Scientist: How does a small helical protein grip a surface where oily, aromatic side chains lie beside acidic loops? It has to cover the former without stranding the charges of the latter. Our target is a bacterial Activator of Hsp90 ATPase homologue 1/2-like C-terminal domain-containing protein, and the binder is a 72-residue minibinder.

The target sequence is: MCYKLNPFSLMPTEITINAIITSDRKKVWEYYTNSSHITSWNFADPSWHCPAAKVDLVAGGKYFARMEAKDGSFGFDFEAIFDEVKDFQSLSYTMPDGRKVKVQFLDKSPNTEVIVVFDAESENPVEMQRDGWQSILNNFKHYVESN

The starting binder is: EEIKKRLKKLYKRLKKLAEKSPENEEVARKITRIQWLLMFIGVKPLNEEDIKELEKIVKRFEKFIEEFEKKQ

A model of the two together, with the target as the first chain:
Amino acid sequence: MCYKLNPFSLMPTEITINAIITSDRKKVWEYYTNSSHITSWNFADPSWHCPAAKVDLVAGGKYFARMEAKDGSFGFDFEAIFDEVKDFQSLSYTMPDGRKVKVQFLDKSPNTEVIVVFDAESENPVEMQRDGWQSILNNFKHYVESN
Amino acid sequence: EEIKKRLKKLYKRLKKLAEKSPENEEVARKITRIQWLLMFIGVKPLNEEDIKELEKIVKRFEKFIEEFEKKQ
């Protein structure tokens, strides 16, 4: 990437990740949004797990997930408020620091493409953020395809 | 390994600051940033460039904590 191509870096950096999932869109949506499934995939690395989640899937509803290292050394809560929910098609939410996430579920029969676009935070490296969020999405893909 | 230990130590120091200043949004934001970082650095092996970037982050957090502790 050429560093000269972005002379107006006053906008938040958006990161795009995706996955092609060998499943229909209704199942992909259900597994992405249902807290009983979220606890099975919502972590970036196998040394972590997600022991609890709660989703109020409406505009203004709360998205909650607990992230913990399996060895018990560290844990935190992921929280957000849904901005928009279009059943089976898309959803978006805003994190407490104002960063937005948009998720699209594209029909690629017999498959579904999930595209996630999120605002990068400015303190941590963009590449590490991309890799981390992509790893979570890859876990989701594998979970849907195996269950 | 060494960088992960430093990050965990910074997390603990930030948590103590938050106990003293529970309404401080900047401290809460720093805690959120370091929590995500600790999870993300386990996704793949860290190369020399990754360590160099993480070192800069550690120094920035250390400076923030030291400055905050002086004023408390």

Colleague: Every structure and effect here is computed, and none is measured. In the starting model, the binder's second helix supplies most of the interface, flanked by the first and third. Each candidate makes one replacement in the running best and is compared with it.

Scientist: What happens to predicted binding in the p.Phe61Tyr candidate?

Colleague: It likely goes up, and this becomes the running best. Phe61, in the binder's third helix, only grazes target Glu123, while tyrosine grazes Asn124 as well. Elsewhere, binder Arg33 gains a salt bridge to Glu123 and binder Met39 reaches target Met67. A hydroxyl may suit this polar edge, but such light contacts don't establish the cause.

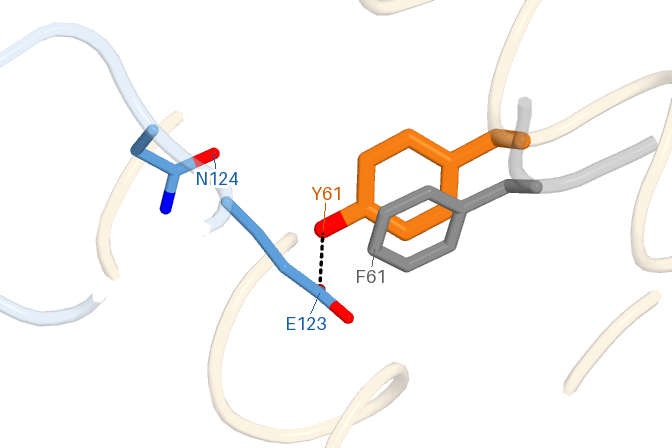
The p.Phe61Tyr replacement beside target Glu123 and Asn124, with the old side chain gray, the new one orange and target residues blue. These views use one predicted model apiece and draw its polar contacts as dashes; the text goes by what most predictions agree on, which may be fewer bonds.

Scientist: Tell me if p.Leu37Asp is expected to compromise binding.

Colleague: Yes, predicted binding is compromised. Leu37, in the second helix, rests against target Asn124. Aspartate hydrogen-bonds to that residue instead, but binder Arg33 loses its backbone hydrogen bond with Asn124 and its salt bridge to target Glu123. The new bond probably can't repay the cost of sheltering a negative charge near an acidic loop.

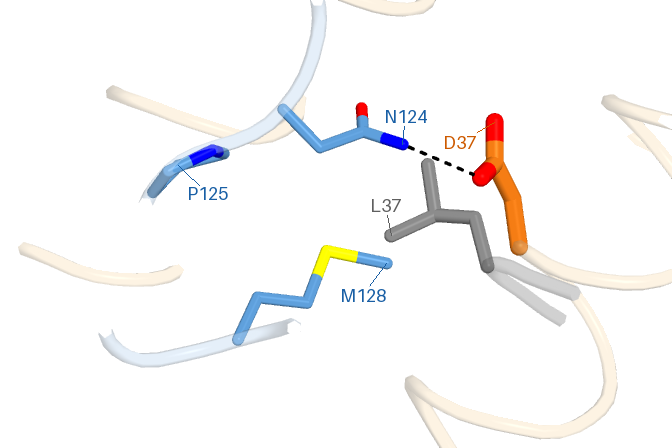
The p.Leu37Asp replacement with target Asn124, Pro125 and Met128.

Scientist: Is it true that p.Arg33Ser is predicted to bind more poorly than the running best?

Colleague: No, predicted binding is comparable, and arginine stays. From the second helix, Arg33 forms salt bridges with target Asp97, Glu121 and Glu123, though it also sits near the positive charge of target Arg99. Serine gives up both the bridges and the repulsion, hydrogen-bonds to Glu121 and keeps the backbone bond with Asn124. Those effects may roughly balance in this design.

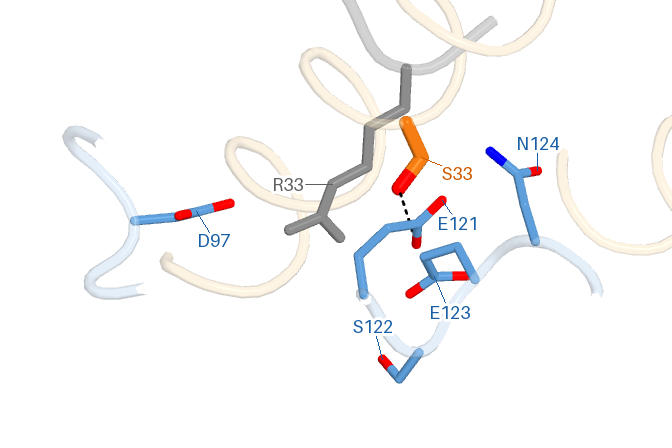
The p.Arg33Ser replacement with target Asp97 and Glu121 through Asn124.

Scientist: Rank p.Asp50Trp against the running best: which should bind more strongly?

Colleague: The running best, in the prediction. Asp50, in the third helix, lies against target Met128, and tryptophan reaches target Pro125 too. However, binder Arg33 loses its bridge to Glu123, and binder Gln35 its hydrogen bond to the backbone of target Gly75. The large ring may nudge the binder out of register despite covering more nonpolar surface.

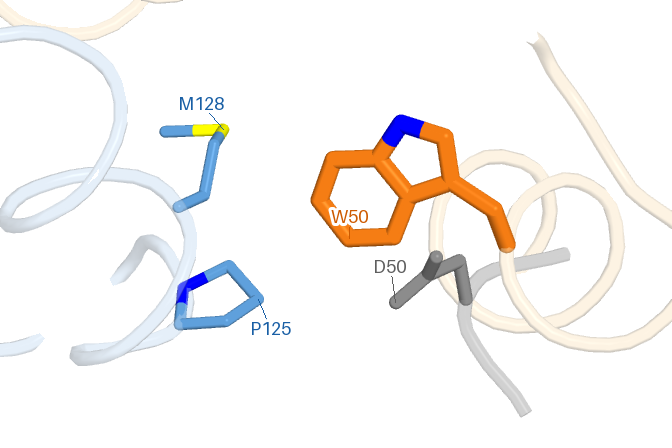
The p.Asp50Trp replacement with target Pro125 and Met128.

Scientist: What does p.Gln35Ile do to modelled binding?

Colleague: It likely goes down. Gln35, in the second helix, lies along target Phe74 and Phe76 while hydrogen-bonding to the backbone of Gly75 between them. Isoleucine keeps Phe76 and finds target Trp48, but loses Phe74 and cannot make the hydrogen bond. I infer that even this aromatic patch benefits from a polar tip that satisfies its backbone.

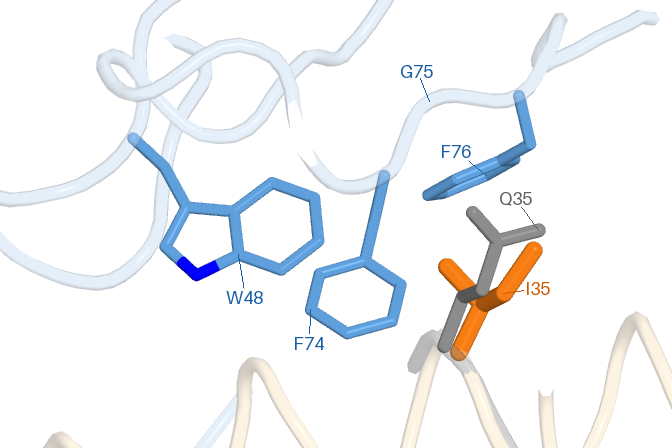
The p.Gln35Ile replacement with target Trp48, Phe74, Gly75 and Phe76.

Scientist: Tell me whether p.Leu37Pro harms predicted binding.

Colleague: Yes, it is predicted to be far weaker. Proline still touches target Asn124, as leucine does, and adds Met128. But binder Lys30 loses its salt bridge to target Glu123, and binder Arg33 its bridge to Asp97. Proline lacks the backbone hydrogen that a helix needs, so it plausibly distorts the main binding helix.

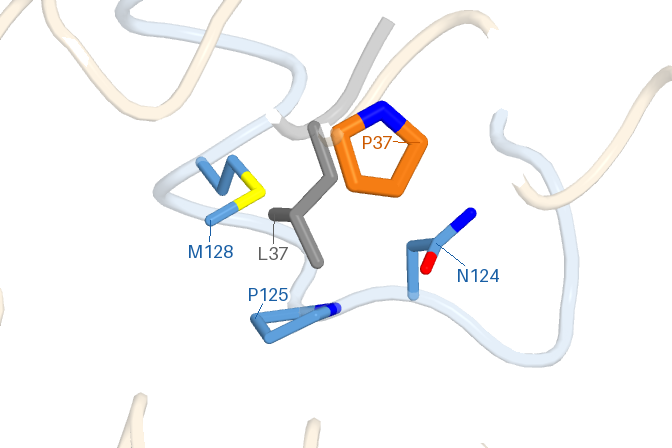
The p.Leu37Pro replacement with target Asn124, Pro125 and Met128.

Scientist: Would I be right to expect poorer binding from p.Tyr11Phe?

Colleague: No, computed binding is comparable, so tyrosine remains. Position 11 is in the binder's first helix, and either ring leans on target Phe74, with no change elsewhere. The hydroxyl seems to contribute little.

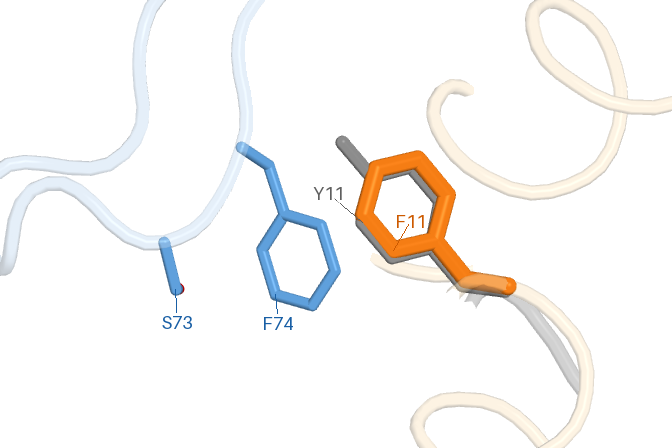
The p.Tyr11Phe replacement with target Ser73 and Phe74.

Scientist: Between p.Gly42Lys and the running best, which is predicted to bind more strongly?

Colleague: The candidate appears stronger and becomes the running best, carrying Tyr61 with it. Gly42, near the end of the second helix, scarcely reaches target Asp45. Lysine lies against Asp45 and hydrogen-bonds to target Ser47. It probably helps by filling an unused space with a hydrogen-bond donor whose charge suits the nearby acid, although no salt bridge appears. Lysine also generally favors a helix more than glycine does.

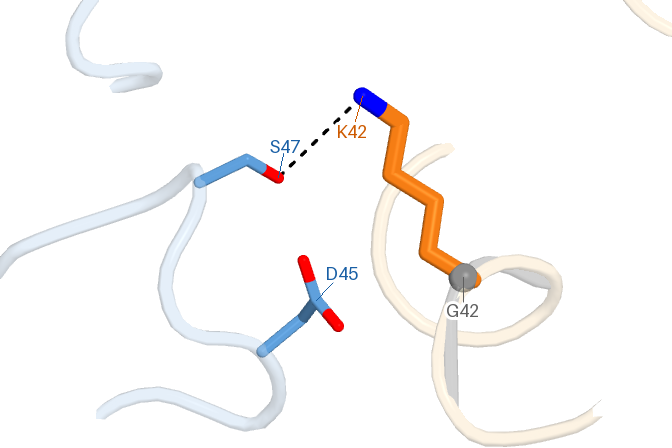
The p.Gly42Lys replacement with target Asp45 and Ser47.

Scientist: What happens to predicted binding with p.Lys8Ile?

Colleague: It likely stays put, and lysine is retained. Lys8, in the first helix, touches target Phe74, and so does isoleucine. Lysine's hydrocarbon stem may already supply all the nonpolar contact that this spot rewards.

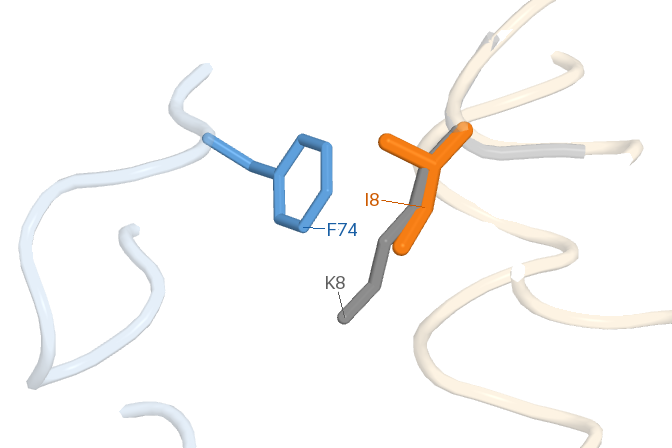
The p.Lys8Ile replacement with target Phe74.

Scientist: Tell me if p.Leu37Asp compromises modelled binding now that the binder has Lys42.

Colleague: Yes, the predicted loss is large. Leucine still sits against target Asn124 in the running best, but the candidate has no reliable bound arrangement, so its contacts can't be interpreted. Aspartate fares badly in both settings, which suggests that this position needs an uncharged, helix-friendly side chain.

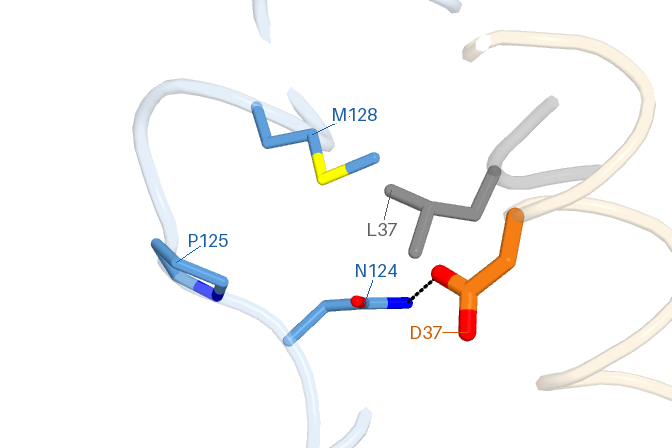
The p.Leu37Asp replacement in the Lys42 binder, with target Asn124, Pro125 and Met128.

Scientist: Is it true that p.Leu38Ala is expected to bind more poorly than the running best?

Colleague: Yes, that is the prediction. Leu38, in the second helix, meets target Phe74. Alanine still reaches the ring, but the neighbors shift: binder Lys8 leaves Phe74 as Lys4 moves onto it, and binder Thr32 loses target Phe76. Even with a new salt bridge from Lys4 to target Asp71, a methyl group seems too small to preserve the fit.

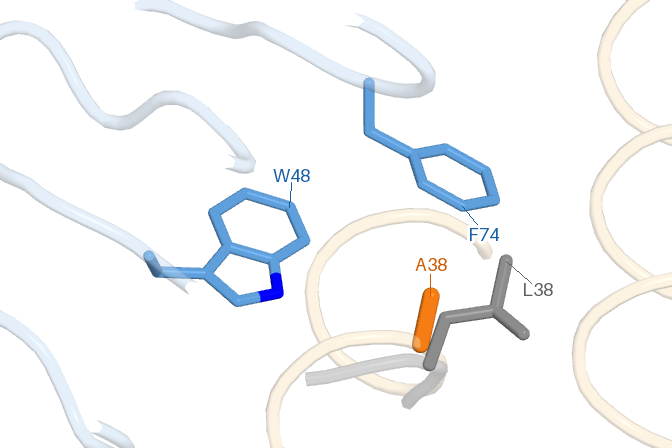
The p.Leu38Ala replacement with target Trp48 and Phe74.

Scientist: Rank p.Arg33Ser against the present running best, with its Lys42.

Colleague: The running best is predicted to bind far more strongly. Serine again trades the salt bridges to target Asp97, Glu121 and Glu123 for a hydrogen bond to Glu121. Binder Thr32 also loses target Phe76, and binder Phe40 loses target Met128. The local exchange matches the earlier, neutral one, so it doesn't explain the difference. A replacement tolerated in one design may be costly in a close relative.

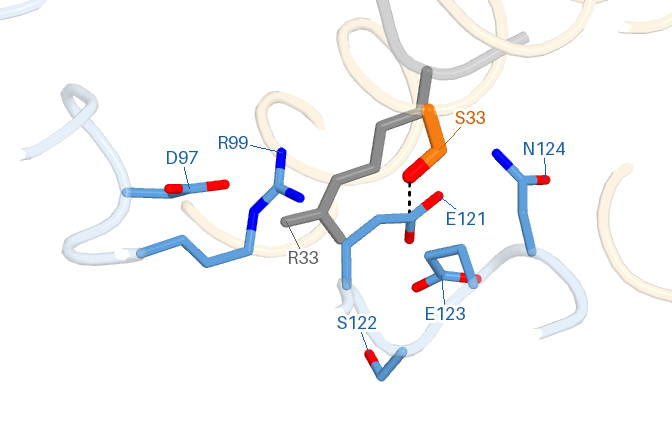
The p.Arg33Ser replacement in the Lys42 binder, with target Asp97, Arg99 and Glu121 through Asn124.

Scientist: What happens to computed binding in the p.Arg33Gln candidate?

Colleague: It likely goes down. Glutamine keeps arginine's contact with target Glu121 and Glu123 and the backbone hydrogen bond with Asn124. It loses the salt bridges, along with the repulsion from target Arg99, and nothing changes elsewhere. That points to the positive charge being a net benefit in this design.

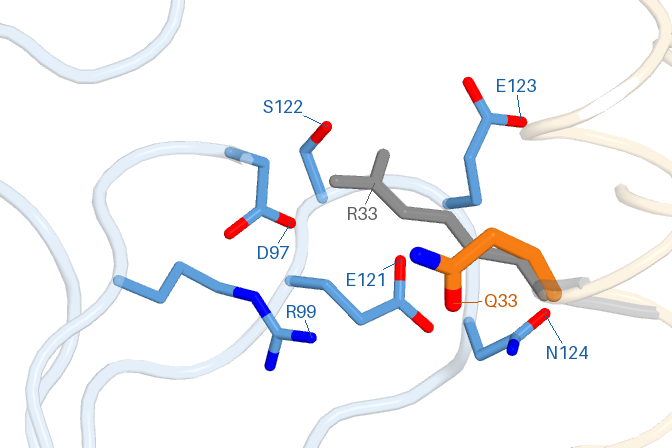
The p.Arg33Gln replacement with target Asp97, Arg99 and Glu121 through Asn124.

Scientist: Tell me if p.Tyr61Asn weakens predicted binding.

Colleague: No, it looks intact, though with no gain, so tyrosine stays. Where tyrosine brushes target Glu123 and Asn124, asparagine hydrogen-bonds to Glu123. The salt bridge to that glutamate passes from binder Arg33 to binder Arg60. An aromatic ring therefore seems unnecessary here, and a polar group may be what tyrosine and asparagine both offer.

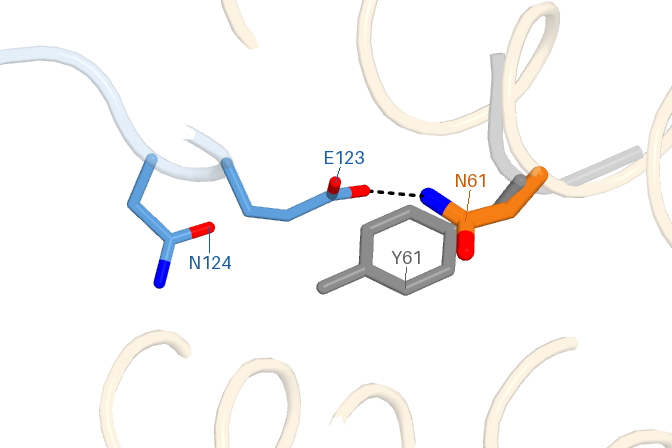
The p.Tyr61Asn replacement with target Glu123 and Asn124.

Scientist: Should I expect p.Glu53Ile to bind more poorly than the running best?

Colleague: No, modelled binding is about the same, and glutamate is kept. Glu53, in the third helix, rests against target Pro125, and isoleucine simply takes over that contact. Neither the charge nor extra hydrophobicity appears to matter much there.

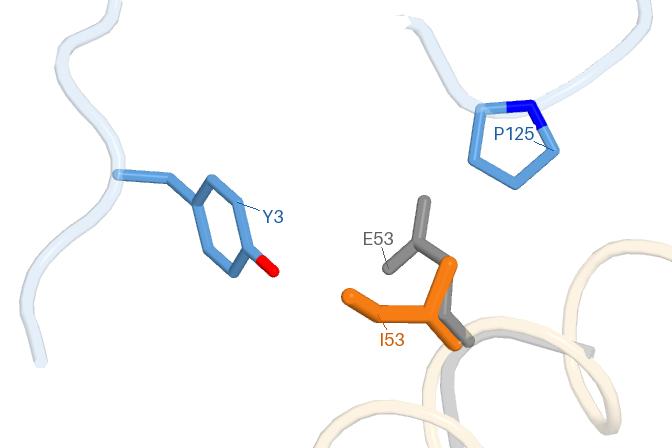
The p.Glu53Ile replacement with target Tyr3 and Pro125.

Scientist: Which should bind more strongly, p.Tyr11Ala or the running best?

Colleague: Neither; they look equivalent in the prediction, and Tyr11 stays. Alanine still touches target Phe74 despite losing the ring. Binder Lys12 joins it there, Lys8 forms a salt bridge with target Asp71, and Lys15 hydrogen-bonds to the backbone of target Ser73. These first-helix neighbors may compensate, or the ring may simply contribute little.

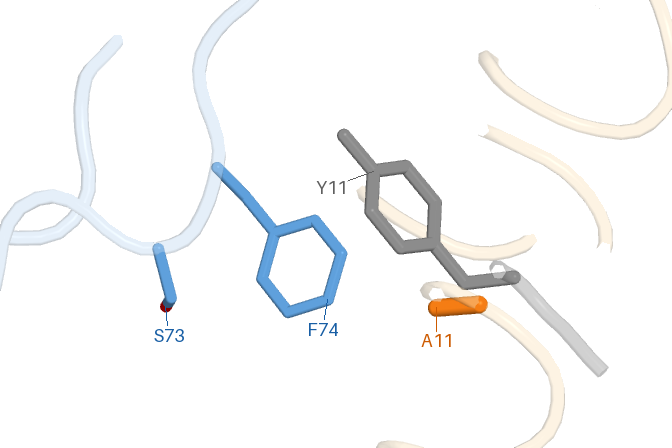
The p.Tyr11Ala replacement with target Ser73 and Phe74.

Scientist: What happens to predicted binding with p.Leu38Phe?

Colleague: It likely drops sharply. Phenylalanine meets target Phe74 just as leucine does, but binder Thr32 loses target Phe76, Arg33 loses its bridge to target Glu123, and Phe40 loses target Ala44. The bulkier ring may lever the second helix out of place. Since alanine also fares worse, this position seems to select for leucine's size and shape.

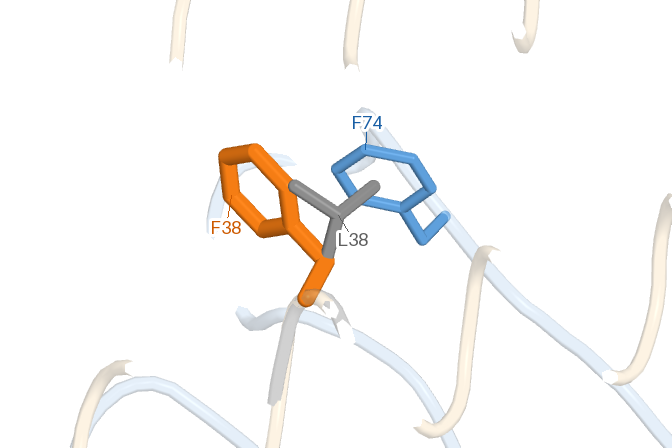
The p.Leu38Phe replacement with target Phe74.

Scientist: Tell me if p.Arg33His is expected to compromise binding.

Colleague: Yes, predicted binding is badly compromised. Histidine keeps contact with target Glu121 and Glu123 and the backbone bond with Asn124, but makes none of arginine's salt bridges. Binder Arg60 picks up a bridge to Glu123, apparently without making up the loss. Shorter and mostly neutral, histidine probably can't serve this acidic cluster, though the contacts don't show clearly why it fares worse than glutamine.

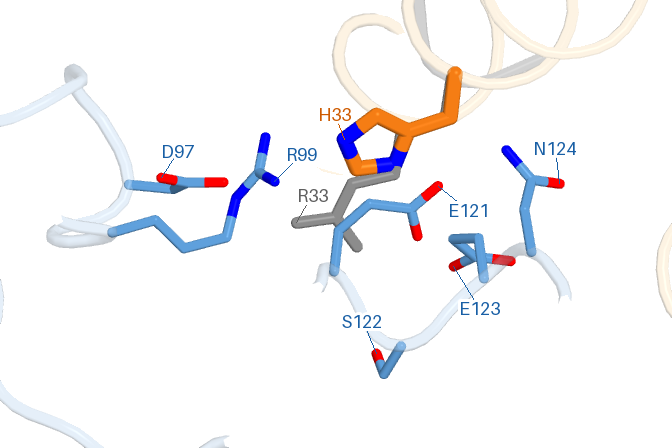
The p.Arg33His replacement with target Asp97, Arg99 and Glu121 through Asn124.

Scientist: Which design comes out best overall?

Colleague: The one carrying p.Phe61Tyr and p.Gly42Lys. It is predicted to bind far better than the starting binder, and its interface is modelled with confidence.

Its sequence is: EEIKKRLKKLYKRLKKLAEKSPENEEVARKITRIQWLLMFIKVKPLNEEDIKELEKIVKRYEKFIEEFEKKQ

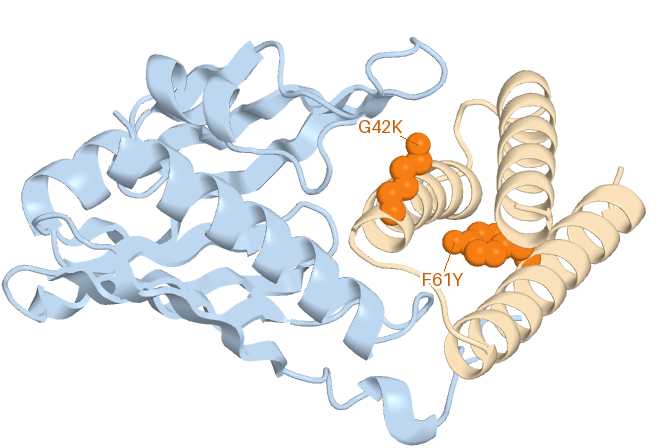
The whole final complex, with the target pale blue, the binder pale orange and the side chains that differ from the start as orange spheres.

Scientist: So what does this target want from a binder?

Colleague: The predictions favor an unbroken second helix with a nonpolar center. Binder Trp36 meets target Met67, Phe76 and Phe78, binder Met39 meets Ala44, Trp48 and Met67, and binder Phe40 lies against Ala44 and the target helix around Trp133. No candidate replaces these, so their importance is inferred from contacts alone. Beside them, leucine is favored at binder positions 37 and 38, against target Asn124 and Phe74.

Around that center, the predictions favor well-placed polar groups on the binder: Gln35 for the target's Gly75 backbone, Lys42 for its Asp45 and Ser47, and Arg33 for its Asp97, Glu121 and Glu123, at least once Lys42 is present. Binder position 61 does well with tyrosine or asparagine, while positions 8, 11 and 53 tolerate the alternatives considered.

They disfavor aspartate or proline at 37, alanine or phenylalanine at 38, isoleucine at 35, tryptophan at 50, and giving up the arginine at 33 in the final design. Added hydrophobicity alone brings no predicted gain in these candidates; size and polarity have to match the patch of target that each side chain faces.